Researcher: A tryptophan on a target loop marks this site, near a methionine and several acidic residues. The target is [ribosomal protein bS18]-alanine N-acetyltransferase from Paraglaciecola: MTDLLQLNQDNYRCAFVIHCQGHSHPWSEPVFADCLTDNYQAYELLQDGMCAGLYVGLFVLDEATLMDIVVGEAFRGRGLSKVLMSHFLALCVDKNMHCVWLEVRASNVAAIGLYQAYGFEQIECRKDYYETQDGREDALMMKLALGAEPQL

The starting minibinder has 69 residues: RRRRDLTRAELFIILAIYRYWERNGGDRNVEEFLDRLAPSDDAFRFLKGLTLSEIKKAVKRAREQRPDA

In silico complex, binder last:
Amino acid sequence: MTDLLQLNQDNYRCAFVIHCQGHSHPWSEPVFADCLTDNYQAYELLQDGMCAGLYVGLFVLDEATLMDIVVGEAFRGRGLSKVLMSHFLALCVDKNMHCVWLEVRASNVAAIGLYQAYGFEQIECRKDYYETQDGREDALMMKLALGAEPQL
Amino acid sequence: RRRRDLTRAELFIILAIYRYWERNGGDRNVEEFLDRLAPSDDAFRFLKGLTLSEIKKAVKRAREQRPDA
């Protein structure tokens, strides 16, 4: 049983654990909790009642940013990142967003493949942007154009 | 007036607005752009009165602190 539940200040803690699994340098808990309201909307993915993943979206003017998308370690390899991405993009369409931005480590080939499959295109490469254990690596800034209305 | 510290969530909002301004604002300065946005939404009230120096510092901090998607 797969379900998506909107995160808020009262229900975020299981999703925060998943967030920490997905990053070598995760947000602190207060920062994560601050990114759930106002211009932010975030959802957790429940599989059989267990928190299996999350995303955090930021919606400013007519542009969205995918701030975070993580599938929990125990739930990887089941196509759940597609469930999260599809839900996020549907939310972007509902909010009449013209495009979506994200930033991703150049080494994260699986994530880049997912984003490209959804039509994201690389717009910029920021050299030596992210820390690694052995130094730094490039960041890719990617964009997806949504529901292009005629420019009249 | 004494301004409180910006939260990291606010820094990411400033970064999103700054990038929008770079692509779309062109000939207007970013201070003026943010001042025009501040009254349009209660969620943007924290933008009021930010100086250029404060905006650029916030953008730099936001870029340094953002985890990858």

What is the evidence?

Modeller: All structures and binding changes are computed, with nothing measured in a laboratory. Each step is compared with the parent, the best design so far.

Researcher: What do F12Y in helix 1 and F33D in helix 2 do?

Modeller: Computed binding goes down. Binder Tyr12 keeps the phenylalanine's contacts with target Trp27, Cys35 and Met67 and adds a hydrogen bond to Trp27, while binder Asp33 loses a faint contact with target Leu61. Neither substitution can be blamed alone, and both are dropped.

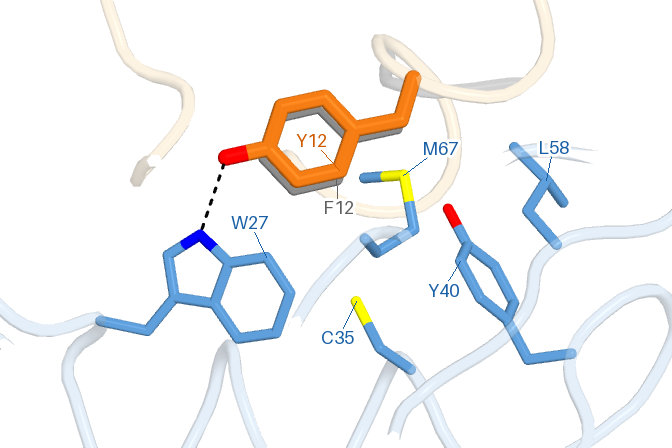
F12Y near target Trp27 and Met67, with the old side chain gray, the new one orange and target residues blue. In every panel, a dashed line is a polar contact in that particular model; the description keeps to bonds found in a majority of the models.

Researcher: And A43G with F44P, in helix 3?

Modeller: The pair is expected to hurt. Packing against target Asp38 disappears, that against Asn39 weakens, and the binder's tail loses contacts too. Glycine and proline may both unsettle the helix.

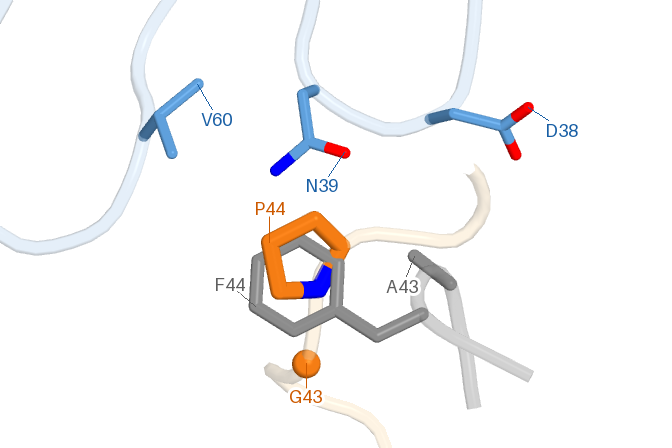
A43G and F44P beside target Asp38 and Asn39.

Researcher: What about F12D and R23M in helix 1?

Modeller: Predicted affinity is about the same, so the parent stays. Binder Asp12 trades the target's Trp27 patch for a hydrogen bond to its Tyr40. Binder Met23 still lies against target Trp101 but cannot keep the salt bridge to Glu63. New contacts from binder Arg19 and Phe44 may compensate.

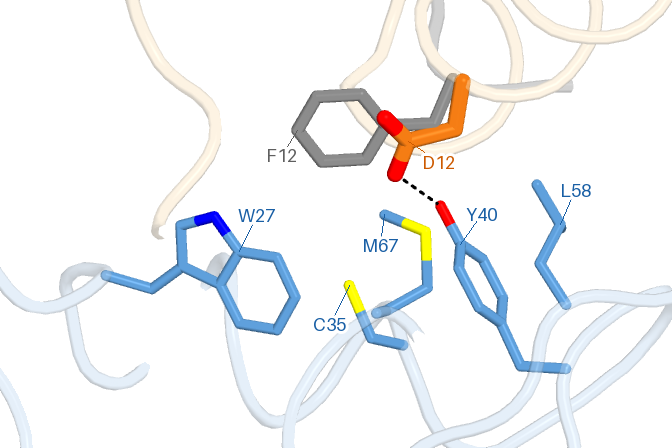
F12D among target Trp27, Tyr40 and Met67.

Researcher: D68K reverses a charge in the tail. What follows?

Modeller: The predicted effect is neutral, and it is not kept. Binder Asp68 forms a salt bridge with target Arg105 and touches Val104 and Tyr130; lysine has only a backbone hydrogen bond to target His23. The contacts don't explain why that costs so little.

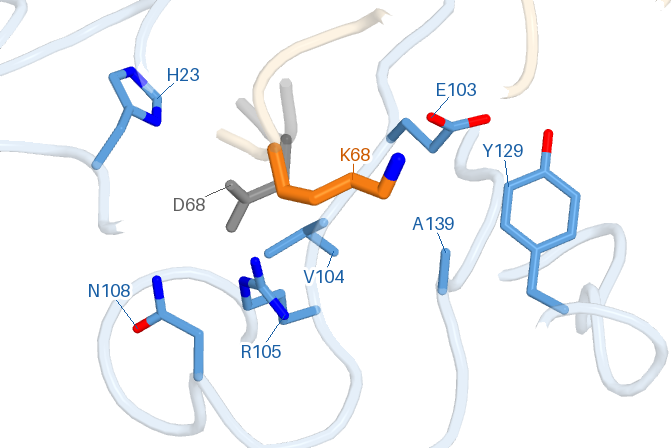
D68K near target His23 and Arg105.

Researcher: How do I13T and N24Y, both in helix 1, fare?

Modeller: They are computed to be favorable and enter the parent. Binder Thr13 exchanges packing against target Asn39 and Tyr40 for a hydrogen bond to Tyr40. Where asparagine had no lasting contact, binder Tyr24 hydrogen-bonds to target Glu149 and rests against Pro150 and Leu152. Its longer reach may help, though this step doesn't isolate it.

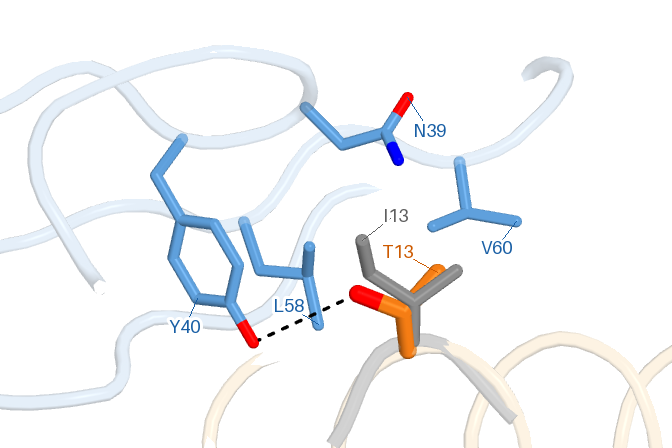
I13T beside target Asn39 and Tyr40.

Researcher: And R8F with Y24R, along the same helix?

Modeller: Computed binding holds level, leaving the parent unchanged. Either side chain at binder position 8 touches target Val31. Binder Arg24 swaps the tyrosine's contacts for salt bridges with target Asp62 and Glu63, plausibly an even trade.

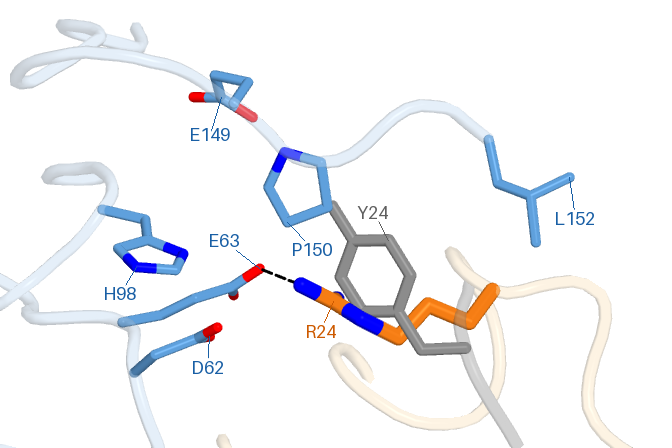
Y24R near target Asp62, Glu63 and Glu149.

Researcher: What if F12Y comes with A43K in helix 3?

Modeller: Predicted affinity is higher, and both carry forward. Binder Tyr12 adds a hydrogen bond to target Trp27 and contact with Cys35. Binder Lys43 keeps alanine's contact with target Asp38, whose charge it complements, and gains a backbone hydrogen bond to Asn39. The earlier loss with F12Y may therefore reflect F33D, although the parents differ.

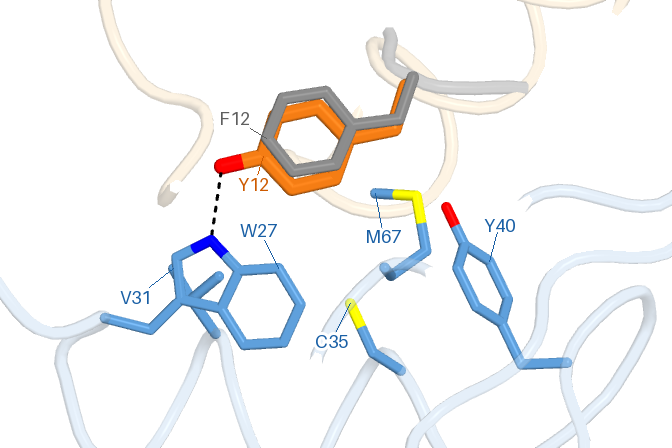
F12Y among target Trp27, Cys35 and Met67.

Researcher: What comes of Y12H with R63G in helix 4?

Modeller: The predicted effect is strongly negative. Binder His12 retains target Met67 but loses Trp27 and Cys35, and binder Gly63 only grazes target Tyr129, where arginine packed. The smaller ring, a loosened helix or both could be responsible.

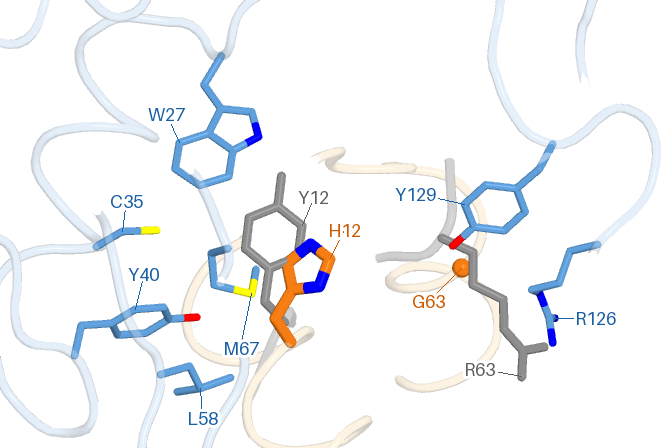
Y12H and R63G with target Trp27, Met67 and Tyr129.

Researcher: And Y20Q plus R23I in helix 1?

Modeller: Computed binding goes down sharply. Binder Gln20 still touches target Leu61 and Glu63 and adds a hydrogen bond to Val60's backbone. Binder Ile23 keeps target Trp101 but loses the Glu63 salt bridge. The step containing R23M loses that bridge without net cost, so the missing ring or isoleucine's branched shape may matter more.

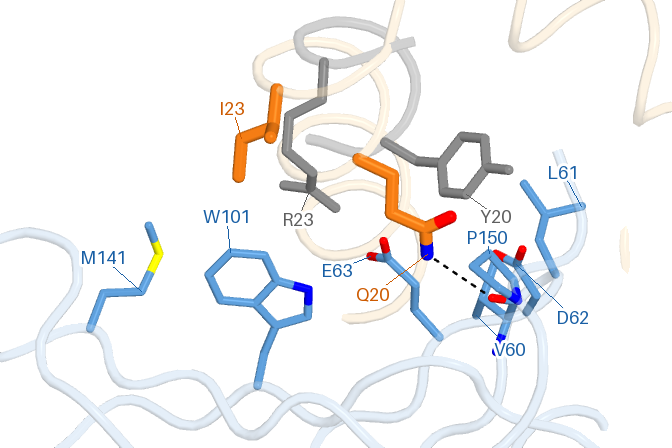
Y20Q and R23I near target Leu61, Glu63 and Trp101.

Researcher: What about F44L and F46D in helix 3?

Modeller: They are computed to be unfavorable. Both phenylalanines only brush the target; leucine still grazes its Asn39, while aspartate makes no stable contact. Binder Lys43 also loses its hydrogen bond to that residue, so the rings may help position the helix.

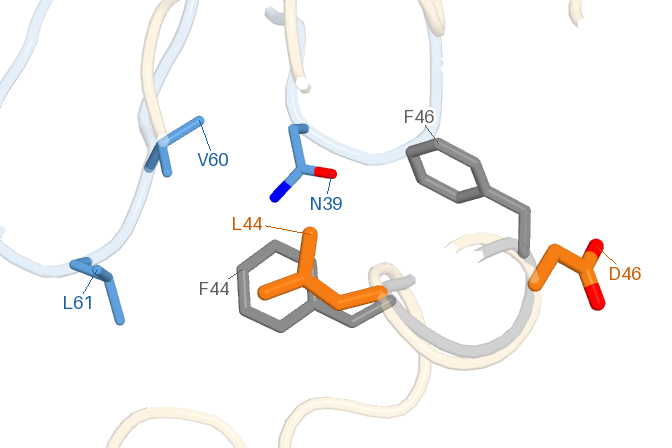
F44L and F46D near target Asn39, Val60 and Leu61.

Researcher: How does the loop substitution D41Y do?

Modeller: Predicted affinity is much lower. Binder Asp41 has no persistent target contact, and tyrosine merely skims target Leu61, so contacts don't explain it. The aspartate might stabilize the start of helix 3.

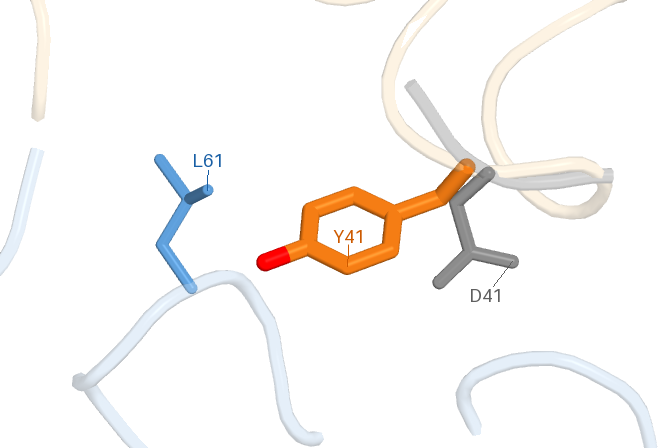
D41Y beside target Leu61.

Researcher: And K57A in helix 4 with D68P in the tail?

Modeller: Computed binding is essentially unchanged, and neither is kept. Binder position 57 stays off the interface. Binder Pro68 gives up the salt bridge with target Arg105 and settles against His23 and Trp27, again suggesting that bridge is dispensable.

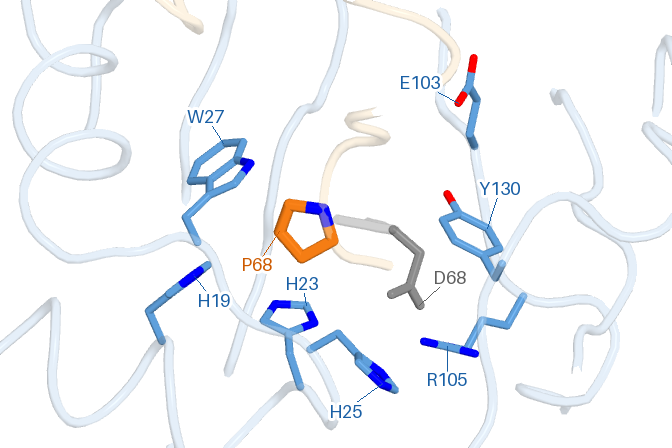
D68P near target His23, Trp27 and Arg105.

Researcher: What do R8G in helix 1 and R66Y in the tail do?

Modeller: Together they are expected to hurt. Binder Gly8 loses most contact with target Val31. Binder Tyr66 packs against target Met67 and Glu103 as arginine does, without the salt bridge. Their separate effects are unknown.

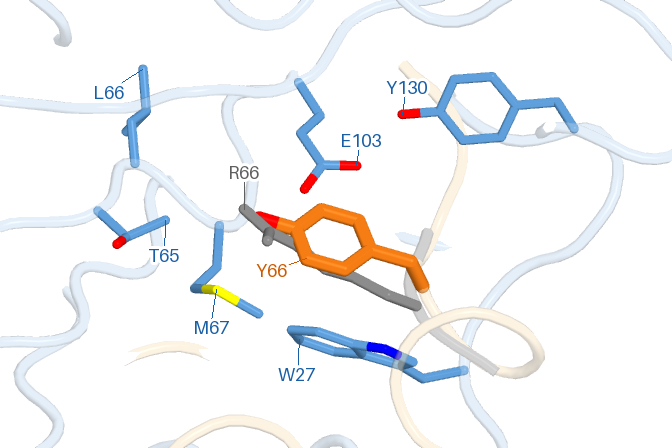
R66Y beside target Met67 and Glu103.

Researcher: And K43E alone, in helix 3?

Modeller: The predicted effect is negative. Binder Glu43 still touches target Asp38 and Asn39, hydrogen-bonding to the latter through its side chain instead of its backbone. Repulsion from Asp38 is a likely cause.

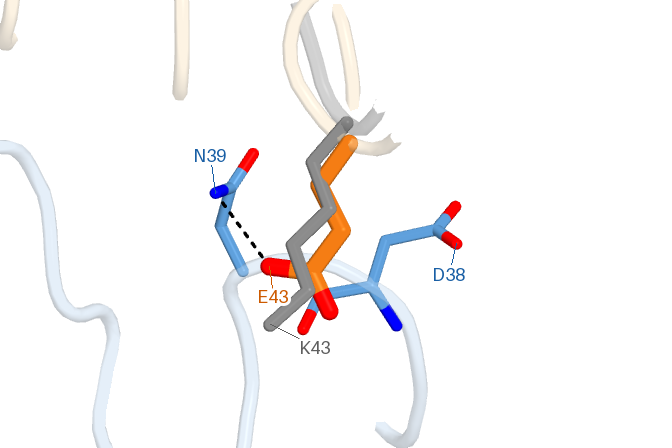
K43E beside target Asp38 and Asn39.

Researcher: What does R66P do in the tail?

Modeller: Computed binding goes up, making this the parent. Binder Pro66 gives up target Met67 and the Glu103 salt bridge to lie against Tyr129 and Tyr130. Binder Pro67 now meets target Glu103, while binder Arg19 and Gln65 hydrogen-bond to target Tyr129 and Pro26's backbone, respectively. Proline's rigid ring may set the tail in a better-fitting shape.

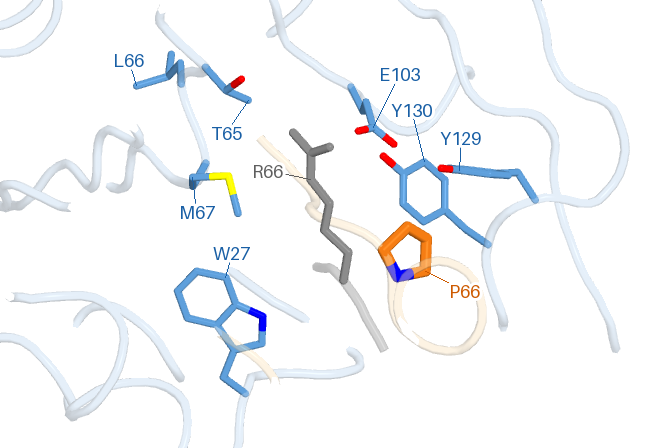
R66P among target Glu103, Tyr129 and Tyr130.

Researcher: And R19I in helix 1 with P66F?

Modeller: Predicted affinity is far lower, and the binder cannot be placed reliably, so its new contacts are unknown. Isoleucine cannot reproduce binder Arg19's salt bridge to target Glu103 or hydrogen bond to Tyr129, and phenylalanine lacks proline's constraint. Either could matter.

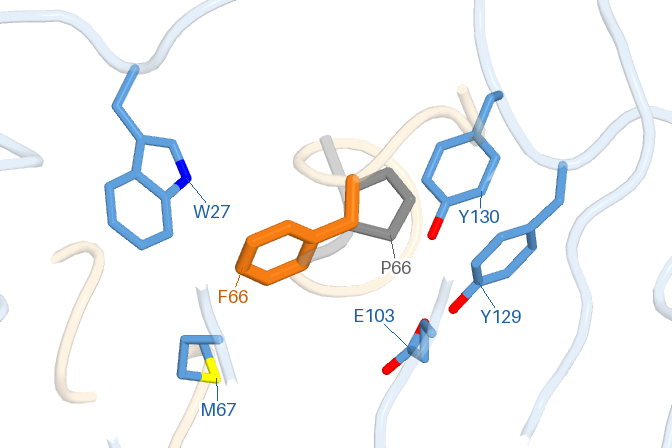
P66F laid onto the parent's pose, near target Tyr129 and Tyr130.

Researcher: Which design is best overall?

Modeller: The one carrying F12Y, I13T, N24Y, A43K and R66P, with a confidently modelled interface and predicted affinity far above the start: RRRRDLTRAELYTILAIYRYWERYGGDRNVEEFLDRLAPSDDKFRFLKGLTLSEIKKAVKRAREQPPDA

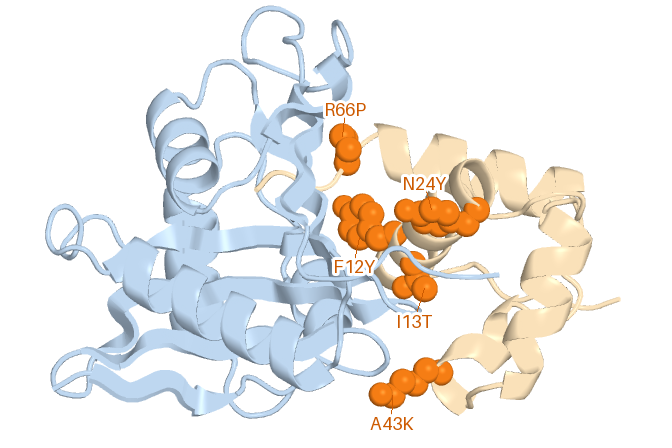
The final complex, with the target pale blue, the binder pale orange and substituted side chains as orange spheres.

Researcher: What does this target want from a binder?

Modeller: Along binder helix 1, the predictions favor tyrosine at 12 against target Trp27, tyrosine at 20 against Leu61, and a long polar side chain, tyrosine or arginine, at 24. Binder Ala16 and Ile17 cover target Val60, and binder Arg19 and Arg23 pair with target Glu103 and Glu63. Much of this rests on contacts or paired substitutions. Single substitutions support lysine over glutamate at binder 43, proline over arginine at 66 and aspartate over tyrosine at 41, while 68 is tolerant.

The predictions disfavor an acid beside target Asp38 and, less certainly, putting glycine or proline into the helices or removing the binder's phenylalanines at 33, 44 and 46.